# Designing a minibinder for a Pantoea protein disulfide oxidoreductase

The target is a protein disulfide oxidoreductase from Pantoea, or possibly one domain of it.

Target sequence: MLAVDWLRAPQLPADLAQQPLTTLQGEQSLAGLSASKPVLVYVWASWCGVCKLTTPVVAKLSQQGVPVVSVALRSGSDTQVTRWLAKKGLQGLAVNDARGELGQRWQIAATPTFIVLYQGRVVSTTSGWSSRWGLLLRLWWAEQFSG

The site combines hydrophobic target residues (L53, P56, V57, W129 and W133) with positively charged ones, including K87, K88 and R132. Most of it is helical, while W129 and S131 lie in a loop.

The starting binder, 94 residues long: SMISKIKATIIITGIIIIDMAIEAVMMPADMEDIIDFFIKDIEDDEELSEEEKRRKKRRLRRMKKRIKKKRKKMKKKSKKIIKKAIKIIKIAAQ

This is the structural model for those sequences.
Amino acid sequence: MLAVDWLRAPQLPADLAQQPLTTLQGEQSLAGLSASKPVLVYVWASWCGVCKLTTPVVAKLSQQGVPVVSVALRSGSDTQVTRWLAKKGLQGLAVNDARGELGQRWQIAATPTFIVLYQGRVVSTTSGWSSRWGLLLRLWWAEQFSG
Amino acid sequence: SMISKIKATIIITGIIIIDMAIEAVMMPADMEDIIDFFIKDIEDDEELSEEEKRRKKRRLRRMKKRIKKKRKKMKKKSKKIIKKAIKIIKIAAQ
Repeated sequence: MLAVDWLRAPQLPADLAQQPLTTLQGEQSLAGLSASKPVLVYVWASWCGVCKLTTPVVAKLSQQGVPVVSVALRSGSDTQVTRWLAKKGLQGLAVNDARGELGQRWQIAATPTFIVLYQGRVVSTTSGWSSRWGLLLRLWWAEQFSG
Repeated sequence: SMISKIKATIIITGIIIIDMAIEAVMMPADMEDIIDFFIKDIEDDEELSEEEKRRKKRRLRRMKKRIKKKRKKMKKKSKKIIKKAIKIIKIAAQ
């Protein structure tokens, strides 16, 4: 049950939440961003076919008030990524990993990748297709097991 | 105890049923939203002629209409399933 999420956590750096995160809106940390509410980290790429299907789902969540940090993996300039996110209605903070350095540090093996954090802890990680309900359930789960 | 294990099984099964019933409605809704984004992408595609844009959009709108019809049927069924599952879970949890 929780063992599946626990086994997946070792694939990411142990200090993921504490790493400096240079967003297009300024410097942040996932620990700080997830202190009060669960945060959904959405790693995507312009060359990723499945991401064409998952980005609308994530955009809807962001419009419904879910805190989202999107990470664009090797998908163009800051301007291109900003324009694309605005056009698709994906709200929240954005990281442009134009050179793929963050993806390498996080050992991202597939796109899309979804990471849910709460209070500086990675609660769940999944890759590939995820529905809006599946993501909401993971976000809800994160909040239930916080002290 | 055997009774404790039976109650836990009923509760877990009920939660799985509720999850499946919700997904049966939400997955088609996600598909409708995805289609809306594809239509928007077609509108902005500078390499497509206006005739090609109209043809591609018409196909997507037809698909969305079929998905919406199926979702409305599933929503009615899913509401009944969820209500019944919640009732059974509550009885088992007593």

The binder meets the site with its first helix, where every replacement lies unless stated otherwise. Each trial is made from, and compared with, the current lead, meaning the best design so far. All structures and outcomes here are computed predictions, untested by experiment.

## Trial 1: A29S+K75E

What happens when A29 becomes serine and K75 becomes glutamate?

Prediction: The calculation favors the pair, which becomes the current lead. A29 only grazes target R132, whereas the hydroxyl of S29 forms a hydrogen bond with it. Position 75, in the binder's second helix, has no lasting target contact before or after. The new bond is a plausible cause, but neither replacement is tested alone.

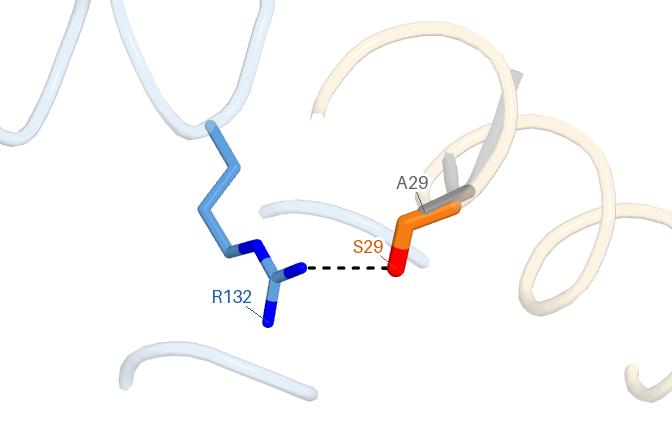
A29S beside target R132, with the old side chain gray, the new one orange and the target blue. Only one of the repeated predictions is pictured each time, with dashes for its possible hydrogen bonds; the text goes by what most predictions agree on, which may be fewer bonds.

## Trial 2: E23H

How does histidine fare in place of E23?

Prediction: It brings a large predicted loss. E23 hydrogen-bonds to target S131 and rests against W133; with histidine, the binder cannot be placed reliably. A shorter, mostly neutral side chain may be unable to reproduce that bond.

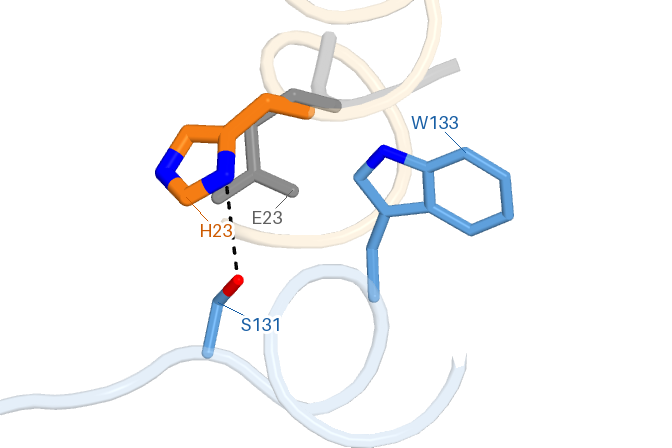
E23H with target S131 and W133.

## Trial 3: D19M

What does methionine do at position 19?

Prediction: D19M is strongly disfavored by the calculation. D19 hydrogen-bonds to target W133, and the variant has no dependable binding arrangement. Methionine is a poor hydrogen-bond acceptor, which may be why.

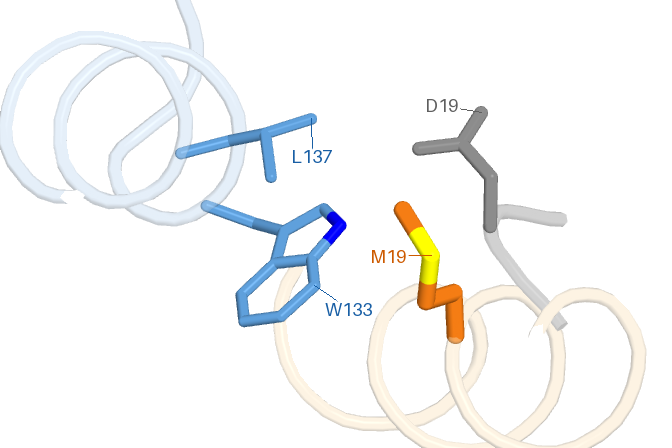
D19M with target W133 and L137.

## Trial 4: M26Y

What if M26 becomes tyrosine?

Prediction: A large predicted loss follows. M26 lies against target R132 and W133, and with tyrosine the binder's placement becomes uncertain. A rigid ring may not fit where flexible methionine does.

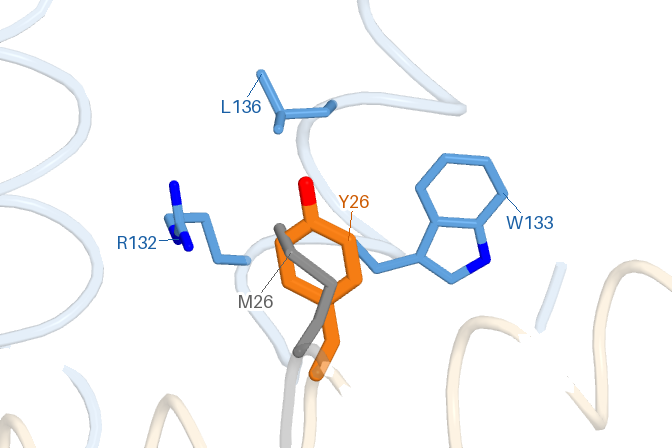
M26Y with target R132, W133 and L136.

## Trial 5: D19Q+S29E

How do glutamine at 19 and glutamate at 29 perform together?

Prediction: The calculation strongly disfavors them. In the current lead, D19 and S29 hydrogen-bond to target W133 and R132, respectively. No reliable complex emerges with the longer side chains, and either could be responsible.

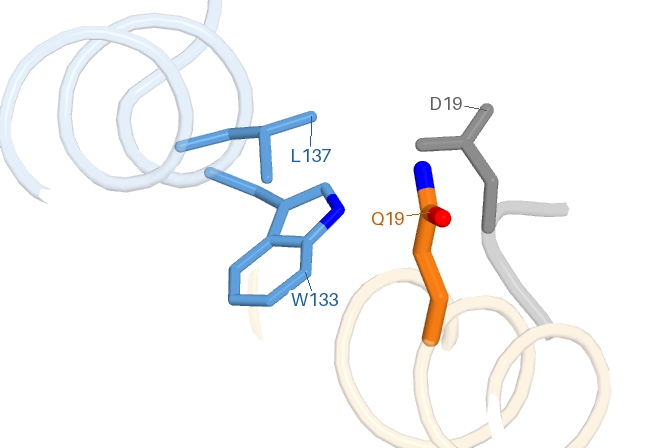
D19Q with target W133 and L137.

## Trial 6: D19A

What comes of trimming D19 to alanine?

Prediction: The predicted loss is large. Alanine's side chain cannot hydrogen-bond to target W133, and the binder's position is unresolved. Because alanine is small, crowding alone is unlikely to explain the losses here.

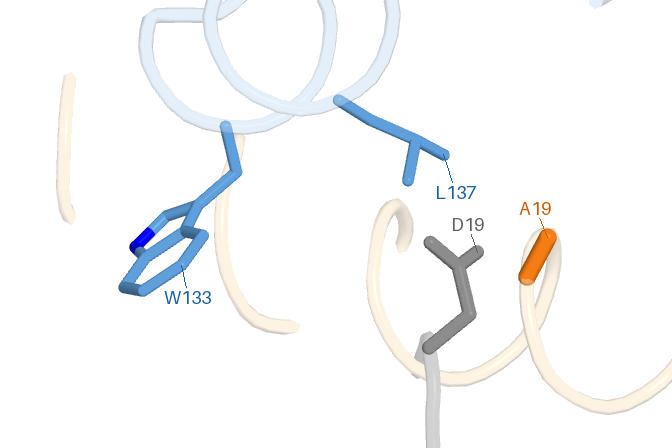
D19A with target W133 and L137.

## Trial 7: D19L

How does leucine compare with aspartate at 19?

Prediction: It is heavily disfavored by the calculation. Leucine branches like aspartate but offers target W133 no acceptor, and no trustworthy interface results. This suggests that aspartate's polar end matters beyond its shape.

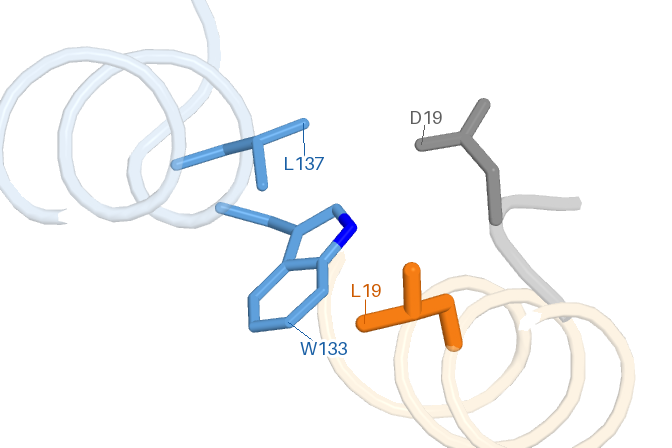
D19L with target W133 and L137.

## Trial 8: M26K

What follows when lysine replaces M26?

Prediction: M26K gives a large predicted loss, with no clear docking arrangement. Lysine is flexible like methionine, but would bring positive charge to a spot beside target R132 and W133. Repulsion from the arginine is a possible cause.

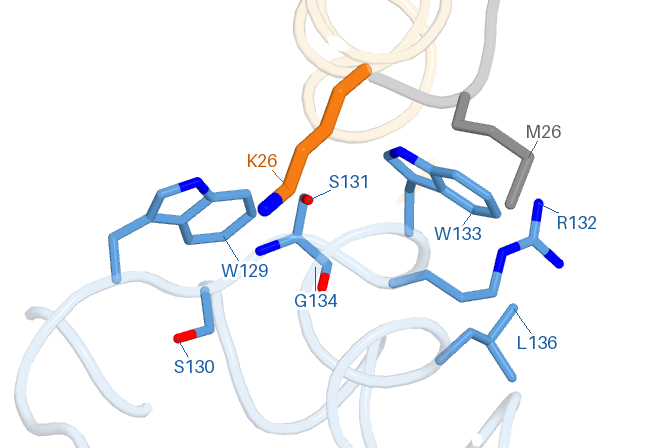
M26K laid onto the earlier design's pose, near target R132, W133 and their neighbors.

## Trial 9: I34L+K40I

What is the effect of leucine at 34 with isoleucine at 40?

Prediction: The pair is strongly disfavored by the calculation. I34 nestles against target L53, P56 and W129, while K40 only brushes target K87 and K88. The variant cannot be positioned reliably. Altered branching at 34 may spoil the fit, although K40I could also contribute.

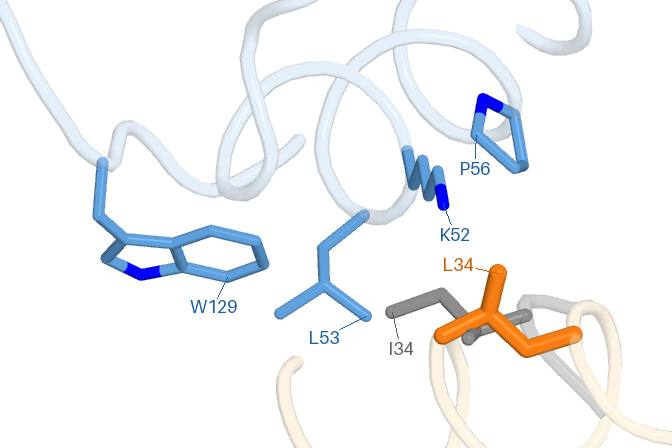
I34L with target K52, L53, P56 and W129.

## Trial 10: I22V+F37Q

Where do valine at 22 and glutamine at 37 take the design?

Prediction: They produce a large predicted loss. I22 contacts target W133, and F37 lies against target P56 and K88. Both replacements reduce hydrophobic surface, but the variant's interface is too uncertain to show which matters.

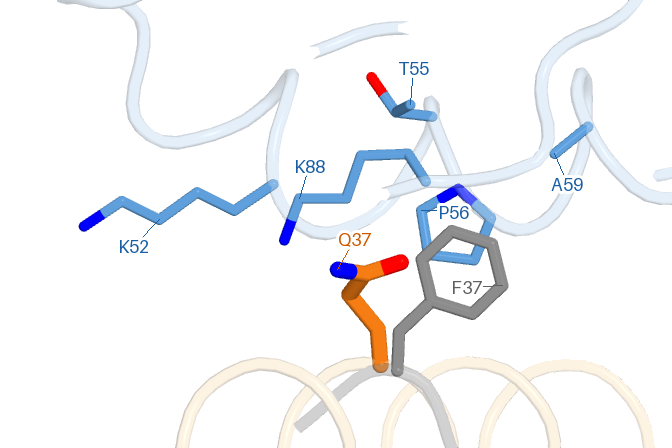
F37Q laid onto the earlier design's pose, near target residues including P56 and K88.

## Trial 11: D30S+I34K

What if D30 becomes serine and I34 becomes lysine?

Prediction: The calculation disfavors this by a wide margin and finds no convincing complex. D30 touches target V57 and holds R132 through both a salt bridge and a hydrogen bond to its backbone. Serine gives up the charge, while lysine at 34 would put a charge on a hydrophobic patch. Either might be enough.

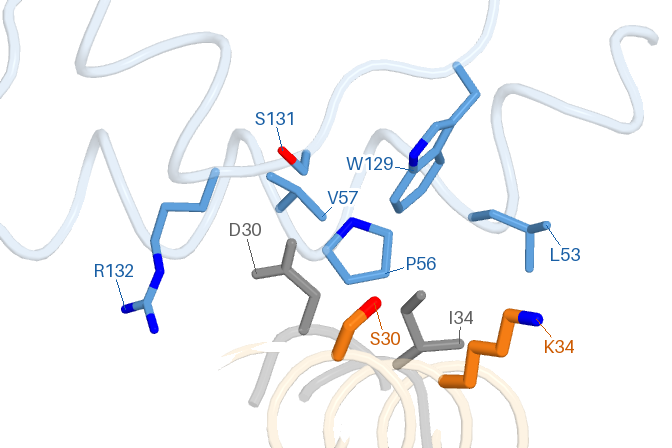
D30S+I34K laid onto the earlier design's pose, near target L53, P56, V57, W129 and R132.

## Trial 12: I22L+I34Y

How does the design respond to leucine at 22 and tyrosine at 34?

Prediction: It suffers a large predicted loss, and its placement is unclear. I22L reshapes the side chain facing target W133, and I34Y adds bulk where isoleucine meets target L53, P56 and W129. A shape mismatch at either spot is plausible.

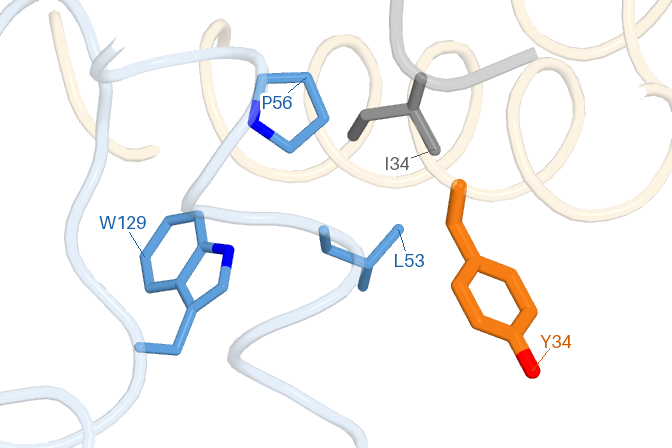
I34Y with target L53, P56 and W129.

## Trial 13: I22V+D30Y

What results from valine at 22 with tyrosine at 30?

Prediction: This combination is heavily disfavored by the calculation, leaving no dependable interface. Tyrosine cannot keep D30's salt bridge to target R132, and valine may cover less of target W133. I22V also appears in trial 10, but never alone, so its share is unknown.

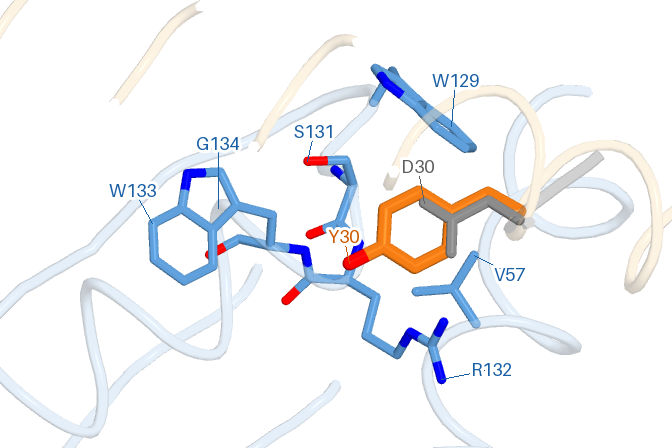
D30Y laid onto the earlier design's pose, near target residues including V57, R132 and W133.

## Trial 14: D41E

What does lengthening D41 to glutamate do?

Prediction: It gives a predicted loss, so the design from trial 1 remains the current lead. The salt bridge to target K88 persists, and binder M31 gains a contact with target W129. These contacts do not explain the loss.

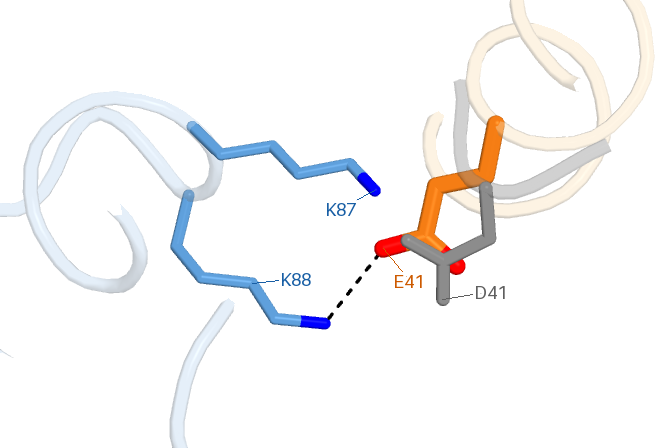
D41E with target K87 and K88.

## Trial 15: E23T+K40N

How do threonine at 23 and asparagine at 40 fare?

Prediction: Together they bring a large predicted loss, with no settled placement. Threonine may be too short to keep E23's contacts with target S131 and W133, consistent with trial 2. K40 only skims target K87 and K88, but a cost from K40N cannot be excluded.

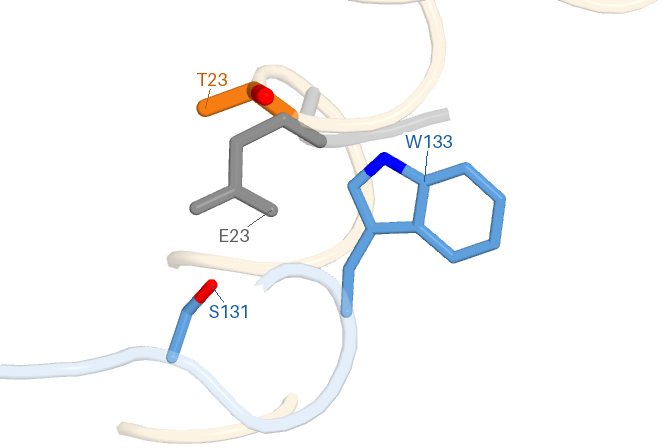
E23T laid onto the earlier design's pose, near target S131 and W133.

## Trial 16: D33L

What happens when leucine replaces D33?

Prediction: D33L is a predicted gain and joins the current lead. D33, paired with target R132 in the starting design, forms a salt bridge with target K60 going into this trial. Leucine instead rests against K60. Lysine has a long hydrocarbon stem, and covering it may be worth more than an exposed charge pair.

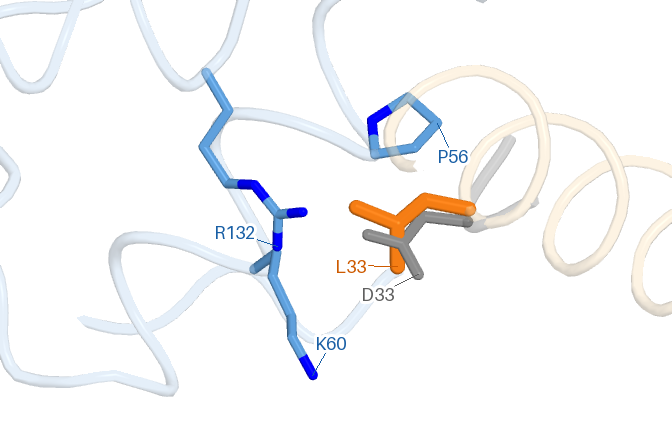
D33L with target P56, K60 and R132.

## Trial 17: F37S

What comes of exchanging F37 for serine?

Prediction: The calculation favors F37S, and it is carried forward. F37 lies against target P56 and K88; serine keeps the P56 contact and hydrogen-bonds to K88. Binder K40 gains a hydrogen bond to the backbone of target K87, and binder D41 gains a salt bridge to the same lysine, while binder I34 loses touch with target P56. The smaller side chain may let this stretch of helix settle closer to the target's lysines.

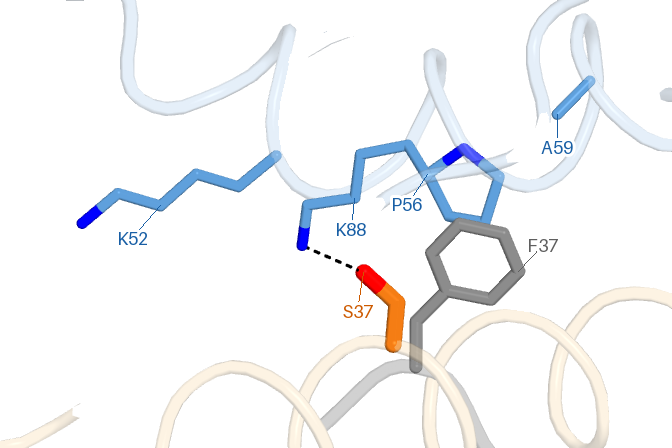
F37S with target K52, P56, A59 and K88.

## The resulting design: A29S+D33L+F37S+K75E

The best design overall comes from trial 17. It shows a large predicted gain over the start, and its interface is modelled with confidence.

Final sequence: SMISKIKATIIITGIIIIDMAIEAVMMPSDMELIIDSFIKDIEDDEELSEEEKRRKKRRLRRMKKRIKKKRKKMEKKSKKIIKKAIKIIKIAAQ

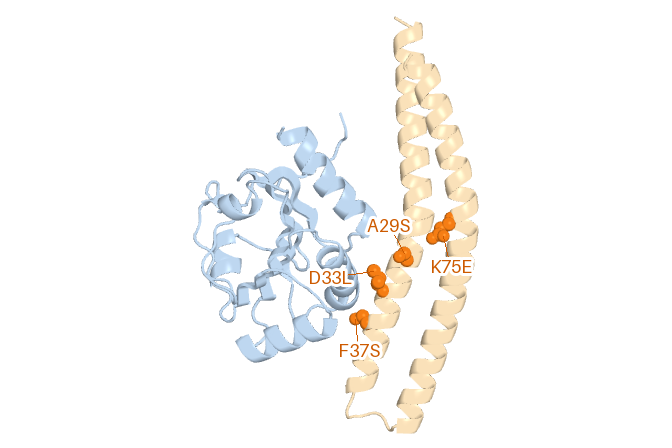
The whole final complex, with the target pale blue, the binder pale orange and the side chains that differ from the start as orange spheres.

## What does this target want from a binder?

The predictions favor a helix that pairs hydrophobic contacts with well-placed polar groups. Around target W133, they favor binder D19 and E23 as hydrogen-bond partners and flexible, uncharged M26. Every single replacement tried at these positions is a large predicted loss.

Binder I22, D30 and I34 also look worth keeping, for contact with target W133, R132 and the L53/W129 patch respectively, although the evidence comes only from paired replacements. Binder M27, F38 and D44 make contacts but are never varied.

Near the target's positive residues, acidic side chains are not always preferred. The calculation favors leucine at 33 against target K60, and small, polar serine at 37 and aspartate over glutamate at 41 beside target K88. Serine at 29, bonded to target R132, is favored together with K75E.

The predictions argue against nonpolar side chains at 19, histidine at 23, and a ring or positive charge at 26, and more tentatively against removing the charge at 30 or reshaping the isoleucines at 22 and 34.